Interviewer: The target is the outer-membrane lipoprotein carrier protein from Pseudomonadota.

Target sequence: MKFHTAARRAAGALLLTLVSFGAFAADNAEAYQRVEKLLGNLQSLEAQFKQTLTDSKGQVTDQSSGMLAIRRPNRFRWDYKEPHEQLIVSDGSRIWLYDPDLEQVTVRRLTDSLSATPAMLLSGEGKLADNFTVTKTSQDTMAQWVMMEPKRNDTDFKWVRLGFSGEVLKFMQLADKLGQITTLEFSDVEKNAPLDPSRFTFKVPPGADVIGDASDAAAPGKP

Starting binder sequence: MKKKKIEDMTKEELEEEYEELIEEALEKHPKLTGKEREKYKKKFLKIMKRFNPLIASLIGDELIKKIFVRIIEKQLKKREEE

Here is the predicted structure of the unmutated complex.
């Protein structure tokens, strides 16, 4: 008399299948709204980051880390600490790139073409849908993912991918037109805390060489 | 006809552009030859890597090329003054 074997399972496999299909069916409109809400509610952000560059063959070719601060609109500080110091500051009018080891400062004006760049995605003005198209959503054990492509052709990248854990931004990935992938992993994320406005200003260090559009940023009144 | 490898070809084309900029700069410094010349060429290719894709998206290719040429010329002038 063997009657215990026939009844042990019928429901488990079916349940797993239903969960898988349900996750993908309605995602793009909801993903637009969710990203728009999360980014639209963002007034400031501070985080640590790790950055990894992967080539088109899937090999890691560079790693760096530092701190990010943003304040909408159009103010940010990307402060690379390791392995080399590099500083990128937007003061709302200009973007400053400083490499202390090379004693080099580069400056350019913020232009409308920059609104479709990944770096401006977190700090920029305007609606996400004006500059990006959501092309794919997915979920894995690391994050809920939203993949987007720029609407403009004058950028140097193919797509950007945001990874969220709940309402927390955990990842940003950028694929350039050369097939390289930049991955940012954020930690210690603080949203909407007050930030000192001086974090988003840049003063040219003595001895640094300056190239680019610095005419109204030159040290007025200096000899 | 096989797949074009567009990503690989685009990367190779960009590297060729930077190598041409490096060669143009090195030609202005003809006393730099042999193994030392190759060391400077490798150094300058490493400097190119400081313009990661996030930075490139903010600054733009034409300004990056200007910055790159300026940096490598400063390094070569510094070497000659030694």
């Amino acid at each position: 008399m063997k009657f215990h074997t026939a009844a042990r399972r019928a429901a488990g496999a079916l349940l797993l299948t239903l969960v898988s299909f349900g996750a993908f069916a309605a995602d793009n409109a909801e993903a637009y709204q969710r990203v728009e809400k999360l980014l639209g509610n963002l007034q400031s952000l501070e985080a640590q980051f790790k950055q990894t560059l992967t080539d088109s063959k899937g090999q890691v070719t560079d790693q760096s880390s530092g701190m990010l601060a943003i304040r909408r609109p159009n103010r940010f500080r990307w402060d690379y600490k390791e392995p080399h110091e590099q500083l990128i500051v937007s003061d709302g009018s200009r973007i400053w790139l400083y490499d202390p080891d090379l004693e080099q400062v580069t400056v350019r004006r913020l232009t409308d073409s920059l609104s479709a760049t990944p770096a401006m995605l977190l700090s920029g003005e305007g609606k996400l849908a004006d500059n990006f198209t959501v092309t794919k959503t997915s979920q894995d054990t690391m994050a809920q993912w939203v993949m987007m492509e720029p609407k403009r052709n004058d950028t140097d990248f193919k797509w950007v991918r945001l990874g969220f854990s709940g309402e927390v931004l955990k990842f940003m990935q950028l694929a350039d037109k050369l097939g390289q992938i930049t991955t940012l992993e954020f930690s210690d994320v603080e949203k909407n805390a007050p930030l000192d406005p001086s974090r988003f200003t840049f003063k040219v260090p003595p001895g640094a060489d300056v190239i680019g559009d610095a005419s109204d940023a030159a040290a007025p009144g200096k000899p | 006809m096989k797949k074009k490898k567009i990503e690989d070809m685009t990367k190779e084309e960009l590297e060729e552009e930077y190598e041409e900029l490096i060669e143009e700069a090195l030609e202005k410094h003809p006393k730099l030859t042999g193994k030392e010349r190759e060391k400077y060429k490798k150094k300058f290719l490493k400097i190119m890597k400081r313009f990661n894709p996030l930075i490139a998206s903010l600054i733009g290719d034409e300004l990056i090329k200007k910055i790159f040429v300026r940096i490598i010329e400063k390094q070569l002038k510094k070497r000659e003054e030694e």

Designer: All structures and outcomes here come from computer predictions, not measurements.

Interviewer: The first candidate changes the binder's Leu54 to Ile, Asp61 to Thr, Lys66 to Arg and Lys74 to Glu. Does that improve binding, or is it a liability?

Designer: It's a large predicted liability, so the start remains our reference. Position 54 trades target Trp78 and Ala119 for Thr182. Lys74 hydrogen-bonds to target Gln104 and forms a salt bridge with Asp209, whereas Glu puts like charges together. Either change could hurt.

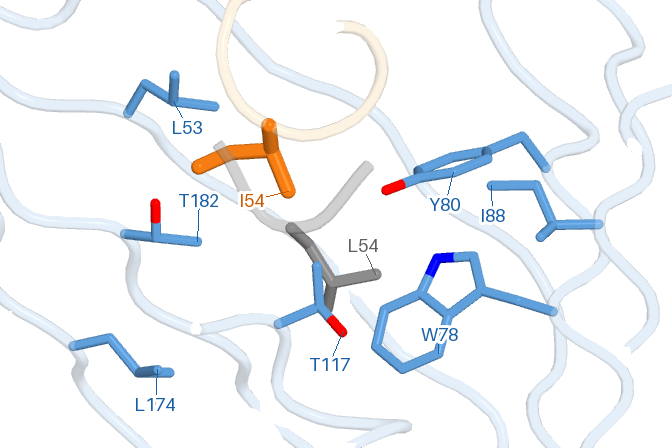
Leu54 to Ile near target Trp78 and Thr182, with the old side chain gray, the new one orange and target residues blue. In every panel, a dashed line is a polar contact in that particular model; the text follows the consensus of the predictions, so the two can differ.

Interviewer: Does it bind better with Lys11 to Phe, Arg50 to Asp, Asp61 to Leu and Leu63 to Gln?

Designer: No, far worse in the prediction. Arg50 salt-bridges to target Asp99, touches Leu102 and has a backbone hydrogen bond with Gln86. Asp keeps none of this, and its charge probably suits that acidic patch poorly. Gln63 also lets go of target Thr106.

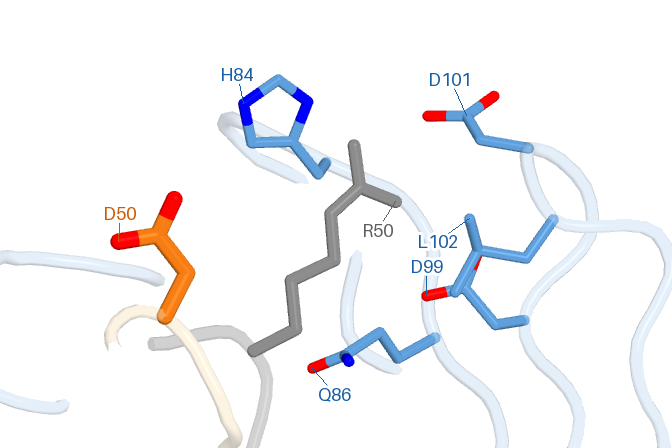
Arg50 to Asp, with target Gln86, Asp99, Asp101 and Leu102.

Interviewer: Is the candidate with Ile55 to Val, Lys66 to Phe, Arg70 to Glu and Lys74 to Arg stronger than the reference?

Designer: No, it's predicted to be much weaker, and the binder shifts position. Glu70 forfeits the salt bridge to target Asp209, although Arg74 maintains its own. The shorter Val55 only grazes target Ile88 and Leu97, where Ile sits snugly.

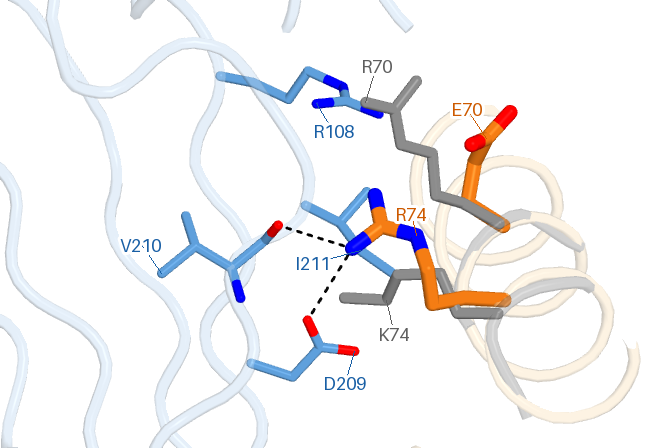
Lys74 to Arg and Arg70 to Glu near target Asp209 and Ile211, with the old binder overlaid on the new pose.

Interviewer: Are Asn52 to Thr and Ile59 to Phe an upgrade?

Designer: Yes, a predicted upgrade, and both carry into a new reference. Ile59, in the binder's third helix, touches target Leu97 and has a backbone hydrogen bond with Arg108. Phe lies across target Ile95, Leu97, Thr106, Val107 and Arg108. Covering more strand surface plausibly helps, though the lightly engaged position 52 changes too.

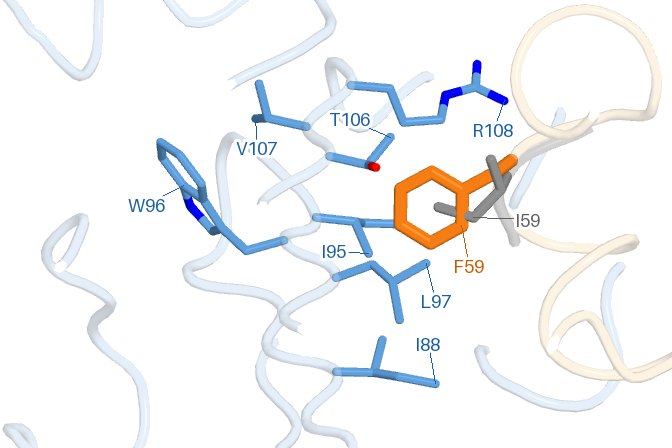
Ile59 to Phe, with target Ile95, Leu97, Thr106 and Arg108.

Interviewer: Do Phe59 to Trp and Ile71 to Val help binding or hinder it?

Designer: They're predicted to hinder it. Trp additionally reaches target Trp96, and Val71 keeps target Leu102 and Gln104. But binder Leu58 loses target Phe76, and binder Leu63 loses Thr106, so the larger ring may unsettle its neighbours.

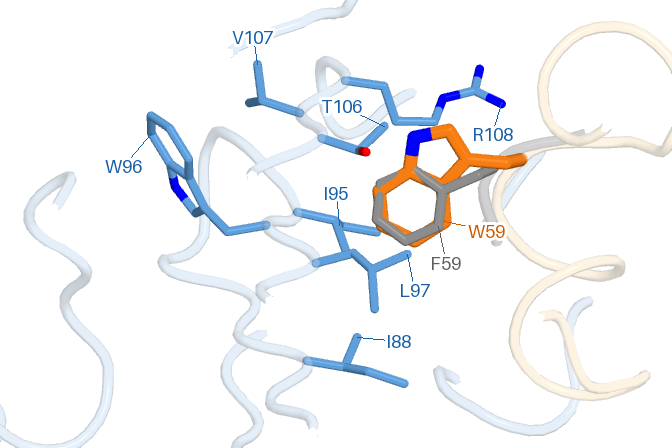
Phe59 to Trp, with target Ile95, Trp96 and Leu97.

Interviewer: Is binding better with Lys42 to Glu, Met48 to Arg, Ile67 to Val and Lys74 to Arg?

Designer: Yes, it's modelled as better, and all four join the reference. Positions 42 and 48 have no stable target contact either way. In the fourth helix, Val67 adds target Gln104 to Thr106 and Ile211. Arg74 keeps the hydrogen bond to Gln104 and rests against target Asp209, giving up bonds to the backbone of Leu102 and Glu103. No single replacement can claim the gain.

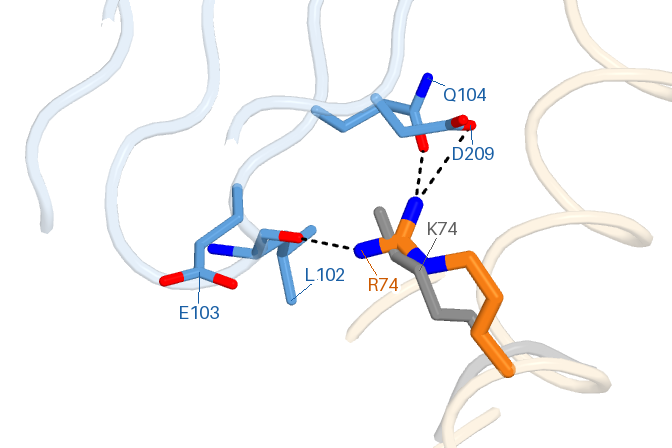
Lys74 to Arg, with target Leu102, Glu103, Gln104 and Asp209.

Interviewer: Do Ile55 to Thr and Phe59 to Trp make a stronger binder?

Designer: No, a weaker one by prediction. Small, polar Thr loses target Ile88 and only brushes Leu97, likely a poor match for that greasy surface. Trp59 picks up Ile88 but drops target Val107.

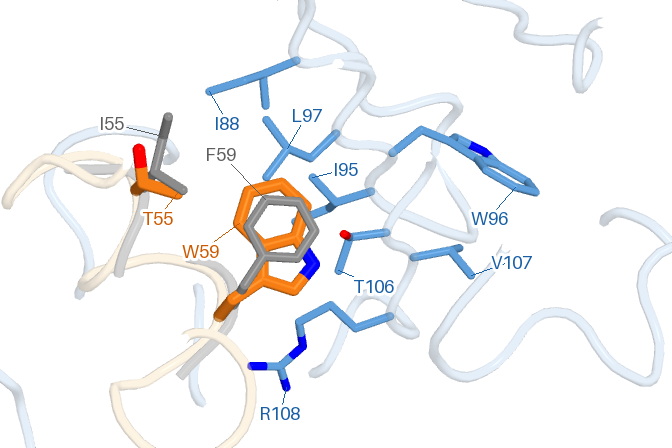
Phe59 to Trp and Ile55 to Thr, with target Ile88, Leu97 and Val107.

Interviewer: Would Lys11 to Arg and Arg74 to Lys be an upgrade?

Designer: More of a predicted sidegrade, so the reference stands. Arg11 adds a hydrogen bond to its contact with target Gln180. Lys74 still bonds to target Gln104 and salt-bridges to Asp209, suggesting either positive side chain serves there.

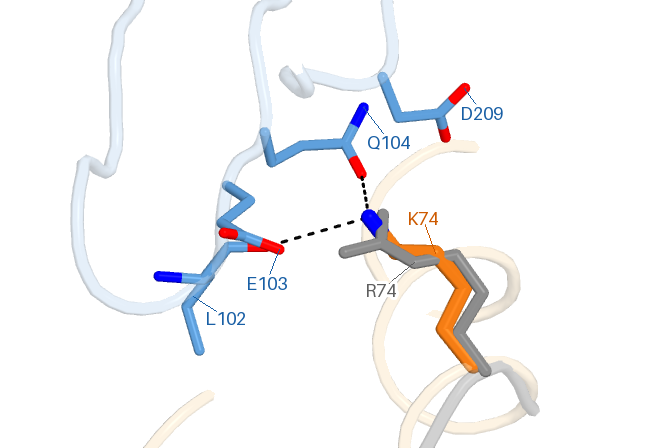
Arg74 to Lys, with target Gln104 and Asp209.

Interviewer: Are Ile6 to Tyr, Leu14 to Glu, Ile55 to Leu and Ile71 to Leu an improvement or a liability?

Designer: A computed liability. Tyr6 settles against target Leu178, but charged Glu14 abandons it. Leu55 loses target Ile88, and Leu71 loses target Gln104. Leu is as hydrophobic as Ile, so branching may matter at those positions.

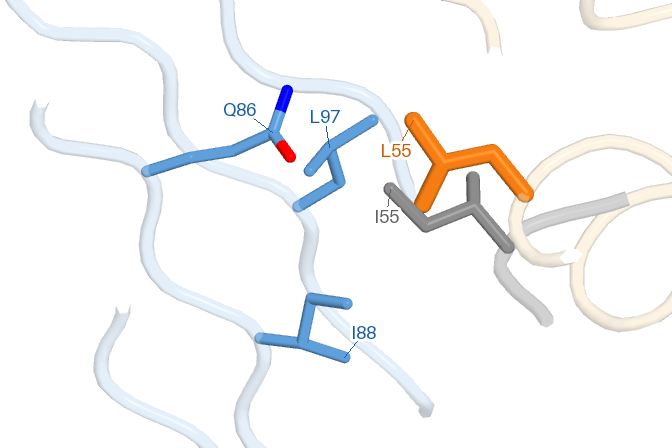
Ile55 to Leu, with target Gln86, Ile88 and Leu97.

Interviewer: Does it bind better with Ser57 to Leu and Leu63 to Val?

Designer: No, the prediction is about the same. Ser57 touches target Phe157, and Leu extends to Asp156 and Leu174 too. The shorter Val63 loosens its hold on target Thr106, so gain and loss may cancel.

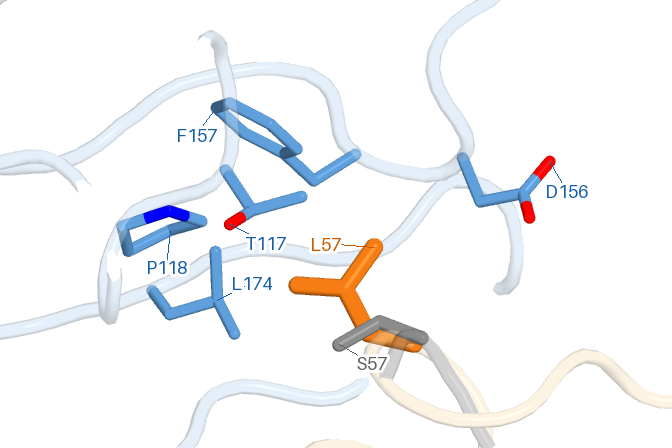
Ser57 to Leu, with target Asp156, Phe157 and Leu174.

Interviewer: Is the candidate with Ile6 to Val and Arg70 to Asn stronger?

Designer: No, it's expected to be equivalent. Position 6 only skims target Leu178 either way. Asn70 replaces the salt bridge with hydrogen bonds to target Asp209 and Gln104, and stays against Ile211. A neutral hydrogen-bond donor apparently suffices.

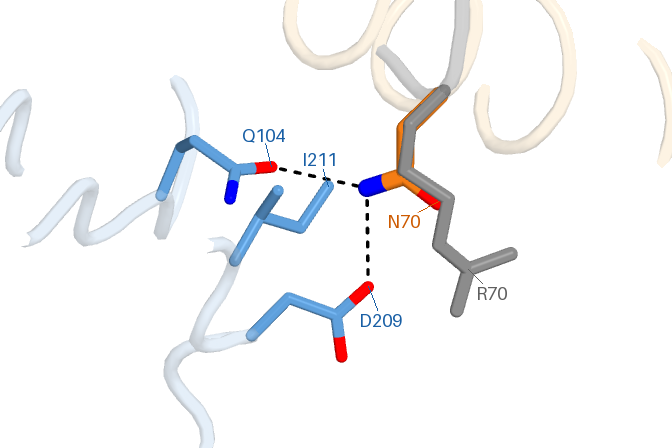
Arg70 to Asn, with target Gln104, Asp209 and Ile211.

Interviewer: Are Ile6 to Lys, Lys11 to Glu, Phe59 to Ile and Glu82 to Asp an upgrade?

Designer: No, a modelled sidegrade. Ile59 gives up most of the ring's contacts, while Lys6 gains a salt bridge to target Asp156. Glu11 hydrogen-bonds to target Ser56, albeit beside the like-charged Asp55, and position 82 stays uninvolved. The new bonds may compensate, but Phe59 evidently isn't indispensable.

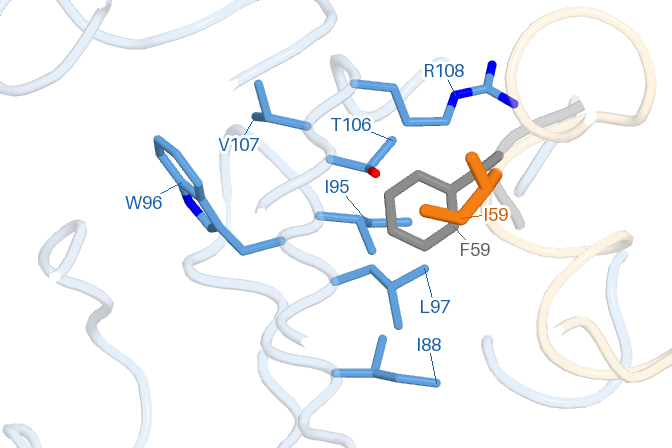
Phe59 to Ile, with target Ile95, Leu97 and Arg108.

Interviewer: Do Thr52 to Asn and Leu58 to Ile improve binding or harm it?

Designer: Neither; they're predicted to be neutral. Position 52 remains marginal, near target Gln51. Ile58 swaps target Phe76 for Ile95 and Ala119, retaining Ile88 and the backbone hydrogen bond to Arg108. This hydrophobic site seems to accept either shape.

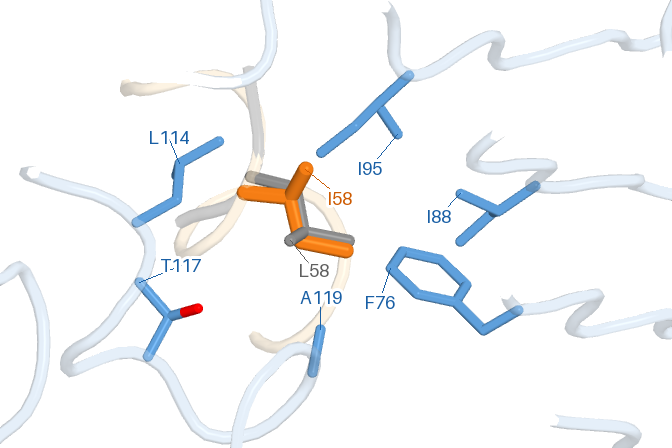
Leu58 to Ile, with target Phe76, Ile88, Ile95 and Ala119.

Interviewer: Is binding better with Glu7 to Tyr, Thr52 to Val, Gly60 to Gln and Arg74 to Lys?

Designer: No, it's computed to be worse. Tyr7 gains target Asp156, Gln60 gains target Arg108, Val52 changes little and Lys74 is well bonded, so their contacts don't explain it. Elsewhere, binder Phe51 loses target Leu97, and binder Lys11 and Pro53 lose target Gln180, which may contribute.

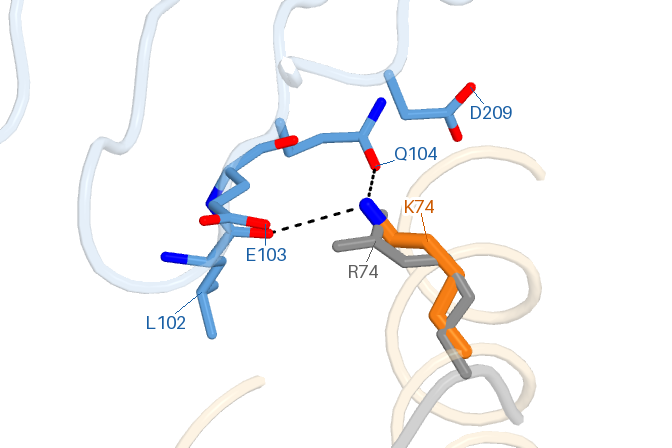
Arg74 to Lys, with target Leu102, Glu103, Gln104 and Asp209.

Interviewer: Do Glu7 to Gly, Ile47 to Ala, Leu54 to Met and Arg74 to Lys strengthen binding?

Designer: No, they're predicted to weaken it. Ala47 no longer reaches target Leu102, and Met54 leaves target Trp78 for Tyr80 and Thr117. Lys74 salt-bridges to target Asp209 but misses Gln104, while Gly7 makes only glancing contact. Lost hydrophobic packing is a plausible cause.

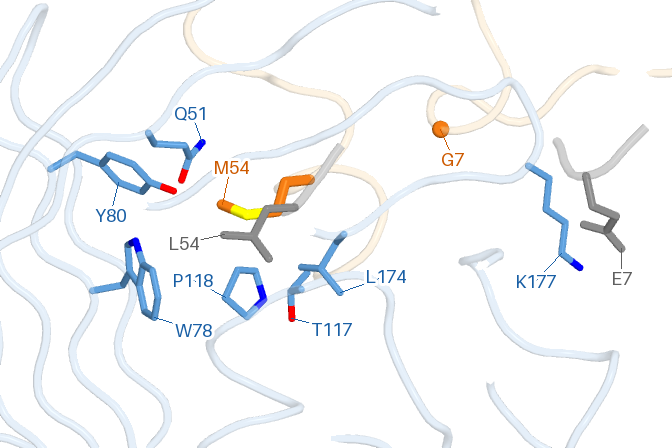
Leu54 to Met and Glu7 to Gly, with target Trp78, Tyr80, Thr117 and Lys177.

Interviewer: Are Phe51 to Ser and Pro53 to Glu an upgrade?

Designer: No, a large predicted downgrade, with the binder repositioned. Ser51 loses the ring's contact with target Leu97, and Glu53 scarcely meets target Leu53 and Gln180, where Pro nestles. Binder Arg50 also loses target Gln86 and Leu102. Phe and rigid Pro probably help seat the start of the third helix.

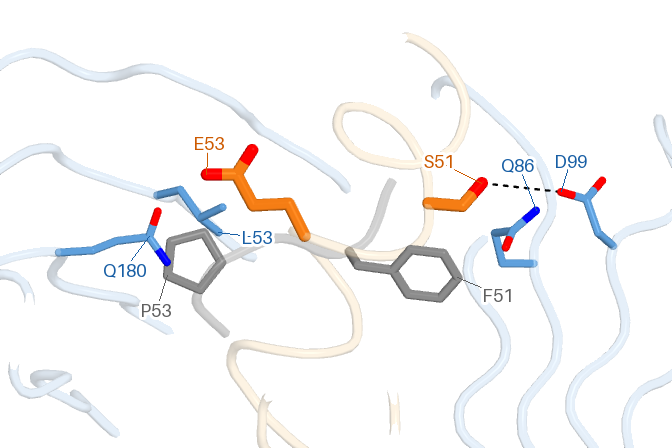
Pro53 to Glu and Phe51 to Ser near target Leu53, Gln86, Asp99 and Gln180, with the old binder overlaid on the new pose.

Interviewer: Which design comes out best?

Designer: The reference carrying Lys42 to Glu, Met48 to Arg, Asn52 to Thr, Ile59 to Phe, Ile67 to Val and Lys74 to Arg. It's predicted to bind far better than the start, with a confidently modelled interface.

Final binder sequence: MKKKKIEDMTKEELEEEYEELIEEALEKHPKLTGKEREKYKEKFLKIRKRFTPLIASLFGDELIKKVFVRIIERQLKKREEE

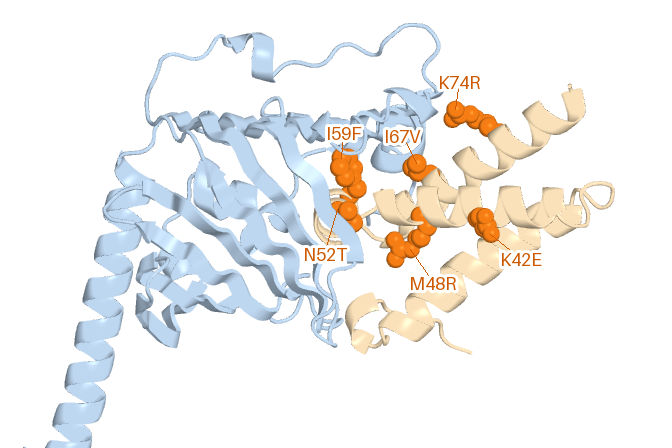
The whole final complex, with the target pale blue, the binder pale orange and side chains that differ from the start as orange spheres.

Interviewer: What does this target want from a binder?

Designer: The predictions favor a hydrophobic centre against the target's strands: binder Phe51 and Ile55 on target Leu97, Pro53 on target Leu53, Leu54 on target Trp78, Leu or Ile at 58 on target Ile88, and Phe59 across target Ile95 and Thr106. Binder Ile47 and Ile71 cover target Leu102.

Around that centre, they favor binder Arg50 beside target Asp99 and Asp101, with Arg or Asn at 70 and Arg or Lys at 74 facing target Asp209 and Gln104.

Since replacements come in groups, individual blame is uncertain. Still, the predictions argue against acids at binder positions 50, 70 and 74, Trp at 59, and smaller, polar or reshaped side chains at 47, 51, 53, 54 and 55.